The target is cysteine proteinase 1 from Entamoeba histolytica, or a domain of it: APKAVDWRKKGKVTPIRDQGNCGSCYTFGSIAALEGRLLIEKGGDSETLDLSEEHMVQCTREDGNNGCNGGLGSNVYNYIMENGIAKESDYPYTGSDSTCRSDVKAFAKIKSYNRVARNNEVELKAAISQGLVDVSIDASSVQFQLYKSGAYTDKQCKNNYFALNHEVCAVGYGVVDGKECWIVRNSWGTGWGEKGYINMVIEGNTCGVATDPLYPTGVEYL

The starting design is a 74-residue minibinder: ITAEELVYVLLQFIRRGESFFPEAAARLLEEYADQISEEILEKVRLELEDGSDRQKEKFRQFVEQYRKEKAARQ

The predicted pose of the binder on its target:
């Protein structure tokens, strides 16, 4: 794997989003990975590609998700495999729970998704070198909430599977403050962290970044 | 940590309300209960006036736990 990767520098990462007052991180992390892989594999304009998180919030409850009260990116990908995903403009984000609309046109679809081997940072780097990767973390520390810049280390966060509670997207890795870091896209707007990103030190599976990574495969525009 | 930062952090934990709120609330109280005041709680309550019933309930539960832990420490 390369020493450093940053898909933002290659025009393969869409603008930072904001989930607002809704526990919908599982849609933002999973969709960011899908958007990035579409840009890498099929092209498009990173500034205008915008898939609907609202579609996934409202319509993946039968797949096991709970709207604004949490869910899993794997359930999002299962839905997209079967039904596709709409454009944001066709199913705009509200940040609240409502009923699933059945009248939206799918704009993109996936054939499957892969998981990266649990707790394997070497395989995670390899996956990130090929495209964006949906990752989950323990974001429940005050330190995470107040992150502003630089290399992030955290003595409070845990890394076991059952401690994972926030879904985000790895867009690269590289050196920050002399430490190798995952470059991680959050969904709390550009005012949080480094313009919406956090650099999480690659050391001992920090906050569980490598515990449960996944990414969509067979991505296509419809 | 400042009072403004405590208000911000508690609001973030409540508003983004996924599975991490119980763990986050416990960690916040473990580390910062002595720095949380009724004034801070009132500021958070005011910020949640236009929030969902679920957010208000999470805040109510947090306040109950805070008051129990504060009393137990004194």
């Amino acid at each position: 794997a390369p020493k450093a990767v940053d898909w933002r520098k290659k025009g393969k990462v869409t603008p930072i989003r904001d989930q607002g007052n809704c526990g919908s991180c599982y849609t933002f992390g999973s969709i960011a990975a899908l958007e990035g892989r579409l840009l890498i594999e099929k092209g498009g304009d990173s500034e205008t590609l915008d898939l609907s998180e609202e579609h996934m919030v409202q319509c993946t409850r039968e797949d096991g998700n709970n709207g604004c009260n949490g869910g899993l990116g794997s359930n999002v990908y299962n839905y997209i495999m079967e039904n596709g995903i709409a454009k944001e403009s066709d199913y705009p984000y509200t940040g609240s729970d409502s009923t699933c609309r059945s009248d939206v046109k799918a704009f993109a679809k996936i054939k499957s998704y892969n998981r990266v081997a649990r707790n394997n940072e070497v395989e995670l780097k390899a996956a990130i070198s090929q495209g964006l990767v949906d990752v989950s973390i323990d974001a429940s520390s005050v330190q995470f909430q107040l992150y502003k810049s630089g290399a992030y280390t955290d003595k409070q966060c845990k890394n076991n599977y059952f401690a994972l509670n926030h879904e985000v997207c790895a867009v690269g890795y590289g050196v920050v403050d002399g430490k190798e870091c995952w470059i991680v896209r959050n969904s709390w707007g550009t005012g949080w962290g480094e313009k919406g990103y956090i650099n999480m030190v690659i050391e001992g599976n920090t906050c569980g970044v490598a515990t449960d990574p996944l990414y969509p495969t067979g991505v296509e525009y419809l | 940590i400042t009072a403004e930062e405590l208000v911000y952090v508690l609001l973030q934990f409540i508003r983004r309300g996924e599975s991490f709120f119980p763990e986050a609330a416990a960690r916040l109280l473990e580390e910062y209960a002595d720095q949380i005041s009724e004034e801070i709680l009132e500021k958070v309550r005011l910020e949640l006036e236009d929030g969902s019933d679920r957010q208000k309930e999470k805040f109510r539960q947090f306040v109950e736990q805070y008051r129990k832990e504060k009393a137990a420490r004194q």

The site consists mostly of loops, with a helical patch formed by target V142, Q145 and L146. The binder's first helix lies across this patch and leads toward target W188 and the loop around target N21. Its second helix runs past target N165, S140 and Q156, while its fourth reaches target N69.

All structures here are computer models, and the effects on binding are predicted from them, not measured. Each variant carries several edits to the binder and is compared with the baseline, the best design up to that point.

## Variant 1: Q12N, R16K, R27H

Binder Q12, in helix 1, grazes target Q145. Loop residue R16 forms a salt bridge with target D18 and rests against Q19 and W188. In helix 2, R27 pairs with target D138 and hydrogen-bonds to S140 and the Q156 backbone, close to the like-charged target K158.

The variant ranks about the same, and the baseline stays. N12 hydrogen-bonds to target Q145, K16 adds a bond to the target G20 backbone, and H27 keeps target S140 but loses the salt bridge. Gains and losses may cancel.

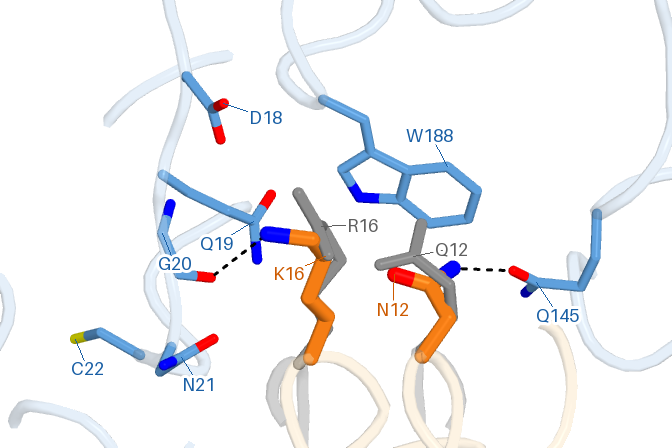
R16K and Q12N near target D18, G20, Q145 and W188, with old side chains gray, new ones orange and target residues blue. Only one of the repeated predictions is pictured each time, with dashes for its possible hydrogen bonds; only those that persist from model to model count as bonds in the text.

## Variant 2: R16K, S19R, G51E

R16 again starts against target D18, Q19 and W188. S19, in helix 2, only brushes target N165, and loop residue G51 has no lasting contact.

This design is predicted to bind better and becomes the baseline. K16 trades the salt bridge for a hydrogen bond to the target G20 backbone. R19 bonds to the target L164 backbone and lies against N165, while E51 bonds to target N21. Since R16K also appears in the neutral first variant, the longer reach at positions 19 and 51 is the likelier source of the gain.

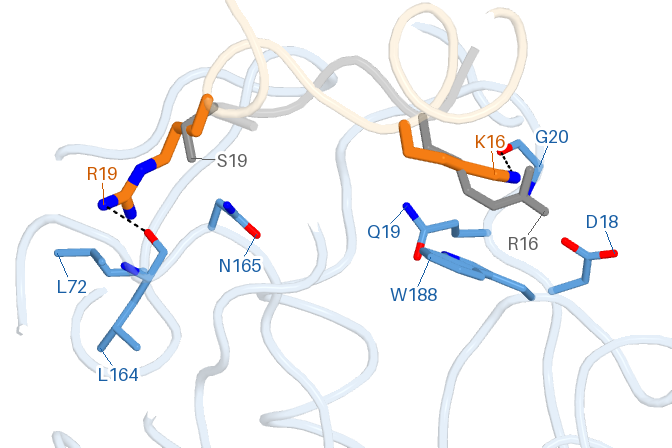
R16K and S19R with target D18, G20, L164, N165 and W188.

## Variant 3: E23Y, A24N, Q55Y

In helix 2, E23 forms a salt bridge with target K158 and A24 lightly touches target S140. Q55, in helix 4, hydrogen-bonds to the target N21 backbone.

The predicted effect is strongly negative, and the edits are dropped. The binder can no longer be placed reliably, so contacts cannot explain the result. Every edit enlarges a side chain facing the target, which makes crowding a possible cause.

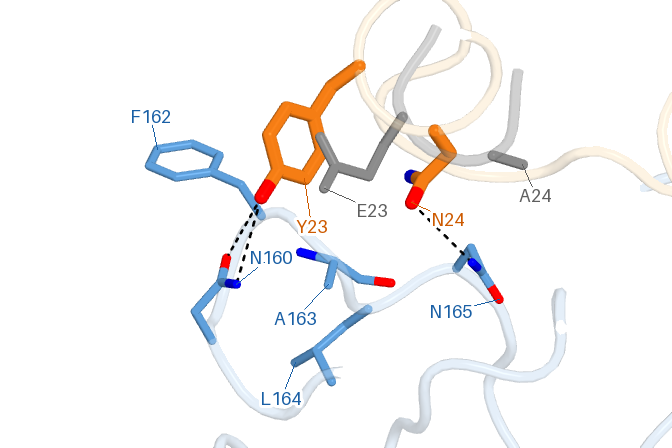
E23Y and A24N near target N160 and F162 to N165, with the old binder laid onto the new pose.

## Variant 4: Q12N, F13T, E51Q

Q12 hydrogen-bonds to target Q145 in this baseline, and its neighbor F13 presses on target S140 and Q145. E51 bonds to target N21.

The variant ranks far better, and all its edits carry forward. N12 keeps its bond and also meets target W188, T13 only skims target Q145, and Q51 retains target N21. Elsewhere, binder F20 settles against target Q145, R15 bonds to target N21, and the E18 backbone bonds to that of target N69. Removing the bulky ring at position 13 may let the binder seat more closely, although no edit is tested alone.

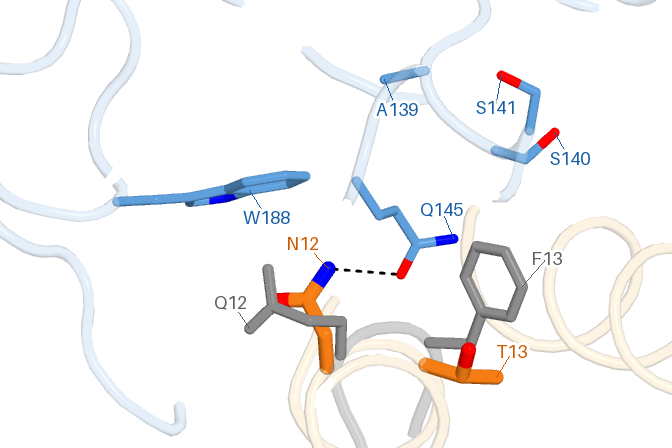
Q12N and F13T beside target S140, Q145 and W188.

## Variant 5: E5D, E23S, R27Y

E5, early in helix 1, rests on target L146, and E23 now lies against target S140. R27 still engages target D138, S140 and Q156, near K158.

A slightly positive predicted effect makes this the baseline. D5 stays on target L146, and S23 hydrogen-bonds to target S140 and N165. Y27 bonds to target D138 and the Q156 backbone while covering S140 and S141. A neutral ring plausibly relieves repulsion from target K158, with the gain perhaps limited by lost salt bridges, including that between binder R54 and target D97.

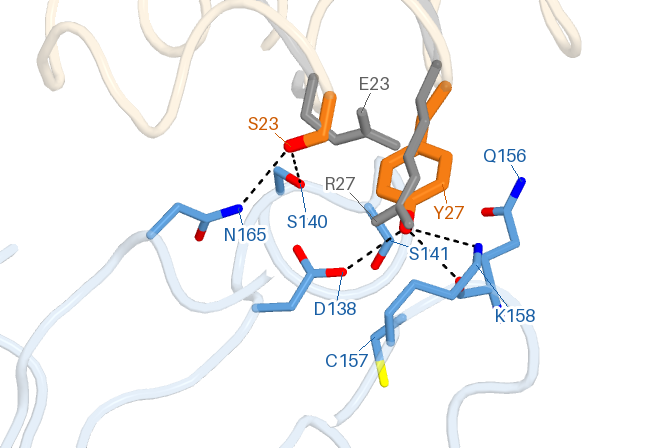
R27Y and E23S among target D138, S140, Q156, K158 and N165.

## Variant 6: P22E, S23A, Y27H

All these positions lie in helix 2. P22 makes no stable contact, S23 bonds to target S140 and N165, and Y27 spans target D138, S140, S141 and Q156.

The design ranks better and replaces the baseline. E22 remains free of the target, A23 barely reaches its former partners, and H27 bonds to target S140 while resting on S141. Binder E31 gains a bond to target Q156, and R15 a backbone bond to target C22. Contacts at the edited positions do not explain the gain. Helix stability might, since proline lacks a backbone hydrogen-bond donor and alanine favors helices more than serine does.

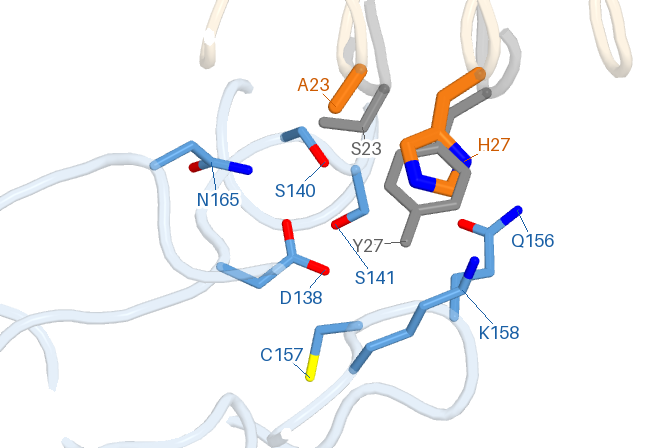
Y27H and S23A with target D138, S140, S141, Q156 and N165.

## Variant 7: I1V, D5E, E18R

The terminal I1 and nearby D5 both touch target L146. E18, in helix 2, makes a backbone-to-backbone hydrogen bond with target N69.

Predicted binding is essentially unchanged, so the baseline stands. V1 and E5 still meet target L146, and R18 keeps the backbone bond. Even a charge reversal is probably tolerated because this bond does not involve the side chain.

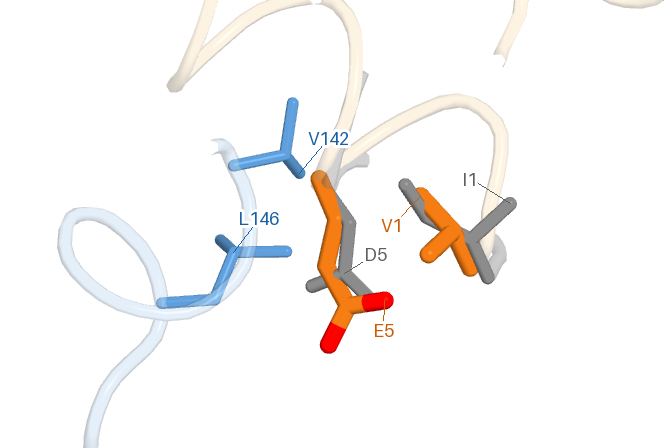
I1V and D5E beside target V142 and L146.

## Variant 8: D5E, E18D, E31N

D5 lies against target L146, E18 holds target N69 through its backbone, and E31, late in helix 2, hydrogen-bonds to target Q156.

This variant ranks level with the baseline and is not kept. Each replacement preserves the old contact, and D18 also leans on target N69. The bond to target Q156 apparently needs no charge, as a neutral amide can supply it.

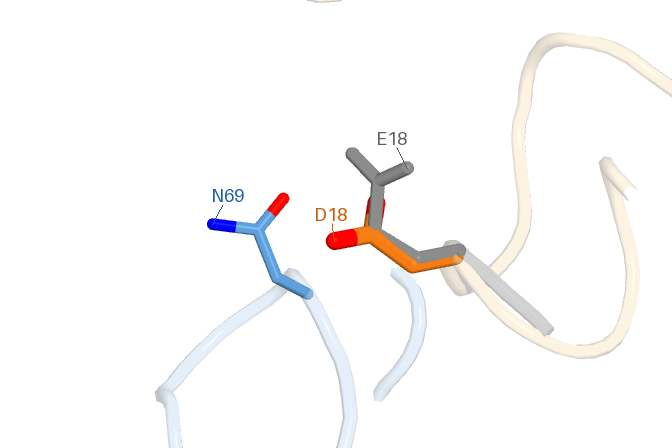
E18D next to target N69.

## Variant 9: D5E, Q51A, K58R

D5 touches target L146 and Q51 bonds to target N21, while K58, in helix 4, has no regular partner on the target.

The predicted effect is neutral, leaving the baseline in place. E5 keeps its contact and A51 loses its bond, but binder R58 and R54 both bond to target N69. Either these bonds compensate or the bond from position 51 contributes little.

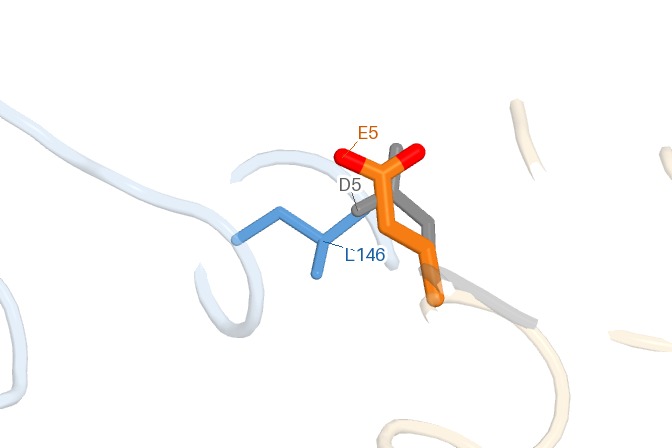
D5E next to target L146.

## Variant 10: Y8N, R19L, E31D

Y8, in helix 1, lies on target L146. R19 hydrogen-bonds to the backbone of target F162 and L164, and E31 to target Q156.

The variant is predicted to bind worse and is set aside. D31 keeps its bond, but N8 loses touch with the target and L19 merely rests on target N165. Asparagine offers little nonpolar surface, and a leucine side chain cannot donate hydrogen bonds to backbone carbonyls, so either edit could be responsible.

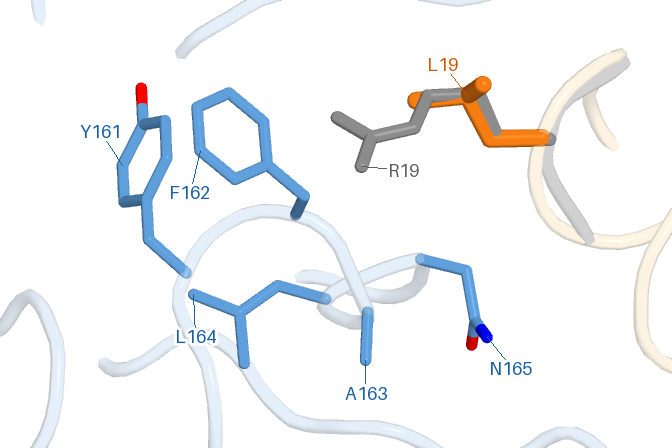
R19L beside target residues Y161 to N165.

## Variant 11: R15Y, H27T, R54T

R15, at the end of helix 1, bonds to and lies against target N21, with a backbone bond to target C22. H27 engages target S140 and S141, and R54, in helix 4, bonds to the target N21 backbone.

The design ranks about the same, and the baseline holds. Y15 keeps the packing and backbone bond, whereas T27 and T54 make only glancing contacts. Binder Q55 picks up a bond to the target N21 backbone, which may cushion the losses.

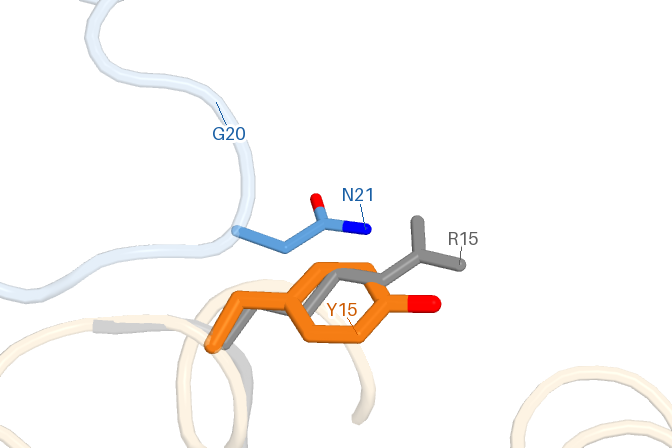
R15Y near target G20 and N21.

## Variant 12: L28W, E31N, Q51T

L28, in helix 2, sits against target V142. E31 bonds to target Q156, and Q51 to target N21.

Predicted binding is far worse, so nothing carries forward. W28 hardly touches target V142, N31 keeps its bond and T51 loses contact. Binder I1 also leaves target L146. Because E31N and loss of the position 51 bond are tolerated in variants 8 and 9, suspicion falls on tryptophan, which may be too large for leucine's place.

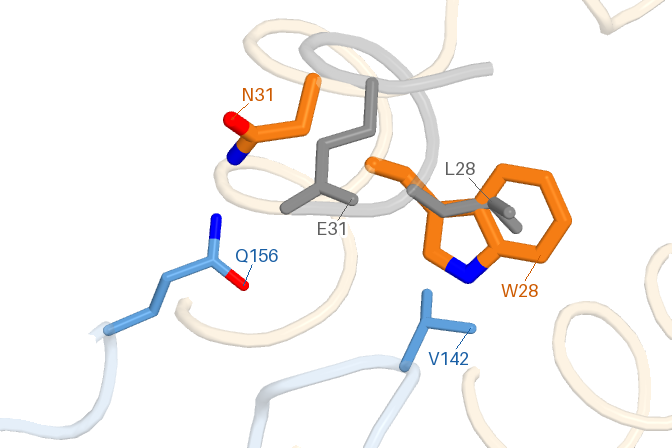
E31N and L28W with target V142 and Q156.

## Variant 13: D5S, V9S, L28W

D5 touches target L146, V9 in helix 1 nestles among target V142, Q145 and L146, and L28 meets target V142.

The variant ranks far worse and is discarded. No dependable pose emerges, so its contacts are unknown. L28W is again suspect, and a polar serine at position 9 probably removes useful hydrophobic packing as well.

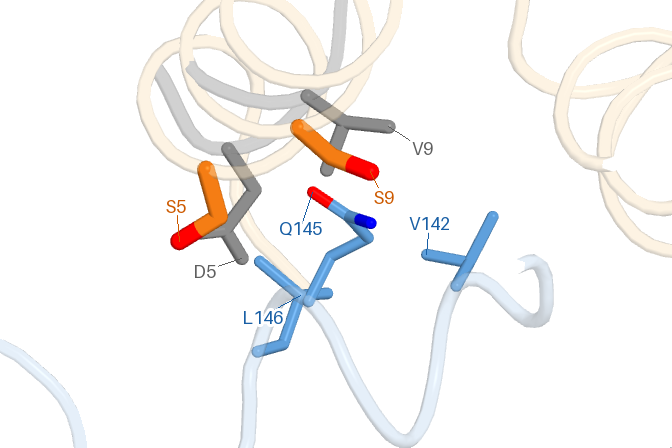
V9S and D5S near target V142, Q145 and L146.

## Variant 14: D5E, N12Q, R54N

D5 rests on target L146, N12 bonds to target Q145 and touches W188, and R54 bonds to the target N21 backbone.

Here the predicted effect is negative, and the baseline is retained. E5 keeps its contact, Q12 only grazes target Q145 and W188, and N54 just brushes target N69. Neutral variants already include D5E and a short residue at position 54, which points to N12Q. Its extra methylene may misplace the amide in this pose.

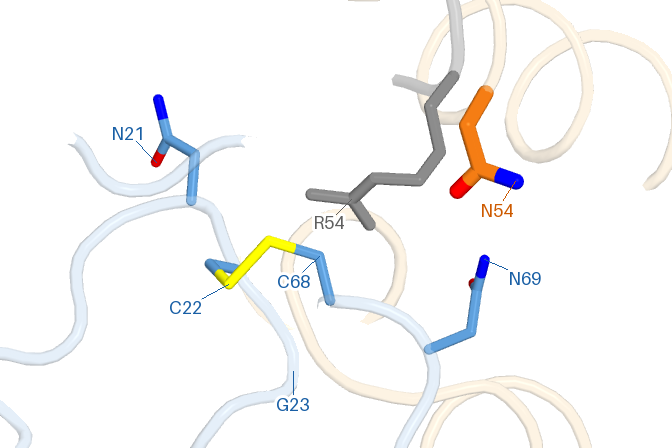
R54N among target N21, C22, G23, C68 and N69.

## Variant 15: N12Q, R19W, L28I

N12 engages target Q145 and W188, R19 bonds to the target F162 and L164 backbone, and L28 lies against target V142.

This design is predicted to bind far worse and is not adopted. Q12 and I28 scarcely reach their partners, and W19 rests on target F162 and N165 without the backbone bonds. The losses may add up, but their shares cannot be separated.

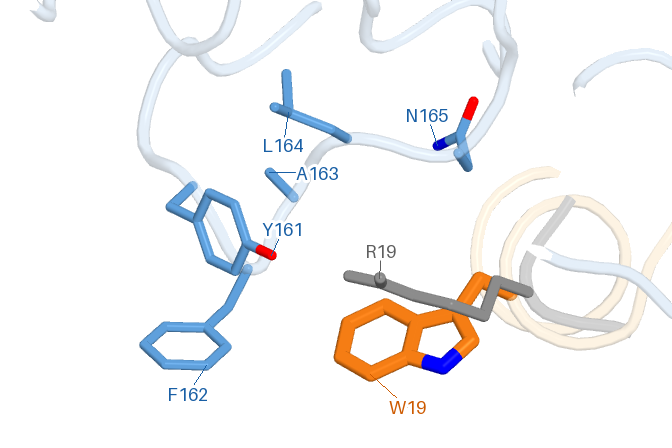
R19W beside target residues Y161 to N165.

## The resulting design

The best design overall is variant 6: ITAEDLVYVLLNTIRKGERFFEAAAAHLLEEYADQISEEILEKVRLELEDQSDRQKEKFRQFVEQYRKEKAARQ

It ranks far better than the start and has a confidently predicted interface. Its net edits are E5D, Q12N, F13T, R16K, S19R, P22E, E23A, R27H and G51Q.

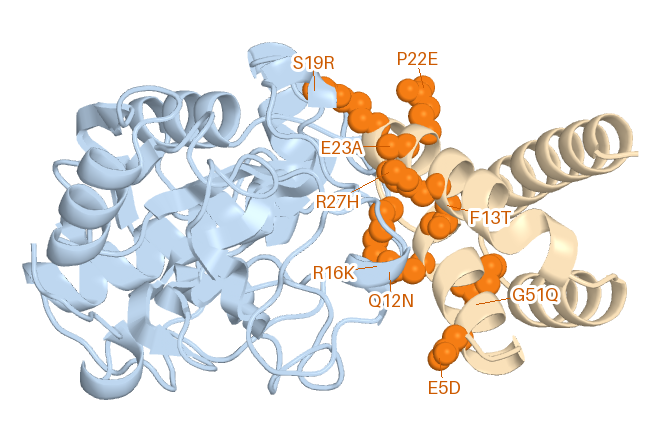
The final complex, with the target pale blue, the binder pale orange and side chains that differ from the start as orange spheres.

The predictions favor closely fitted, largely nonpolar cover for target V142 and L146, supplied by binder I1, Y8, V9, L28 and Y32. Around target Q145 and W188, they favor a short amide at binder position 12 together with a small residue at 13. Binder F20, never edited, packs broadly there, and K16 links target W188 to the G20 backbone. Position 19 appears to want a long hydrogen-bond donor such as arginine to reach the target F162 and L164 backbone. Near target S140, small residues at binder positions 23 and 24 are favored, in a helix without proline at 22.

Binder positions 5, 15, 18, 27, 31, 51 and 54 each accept some substitution with little predicted cost. Although the edits are only tested in groups, the predictions argue against added bulk at 23, 24 and 55 together, small polar residues at 8 or 9, glutamine at 12, hydrophobic residues at 19, and tryptophan or isoleucine in place of L28.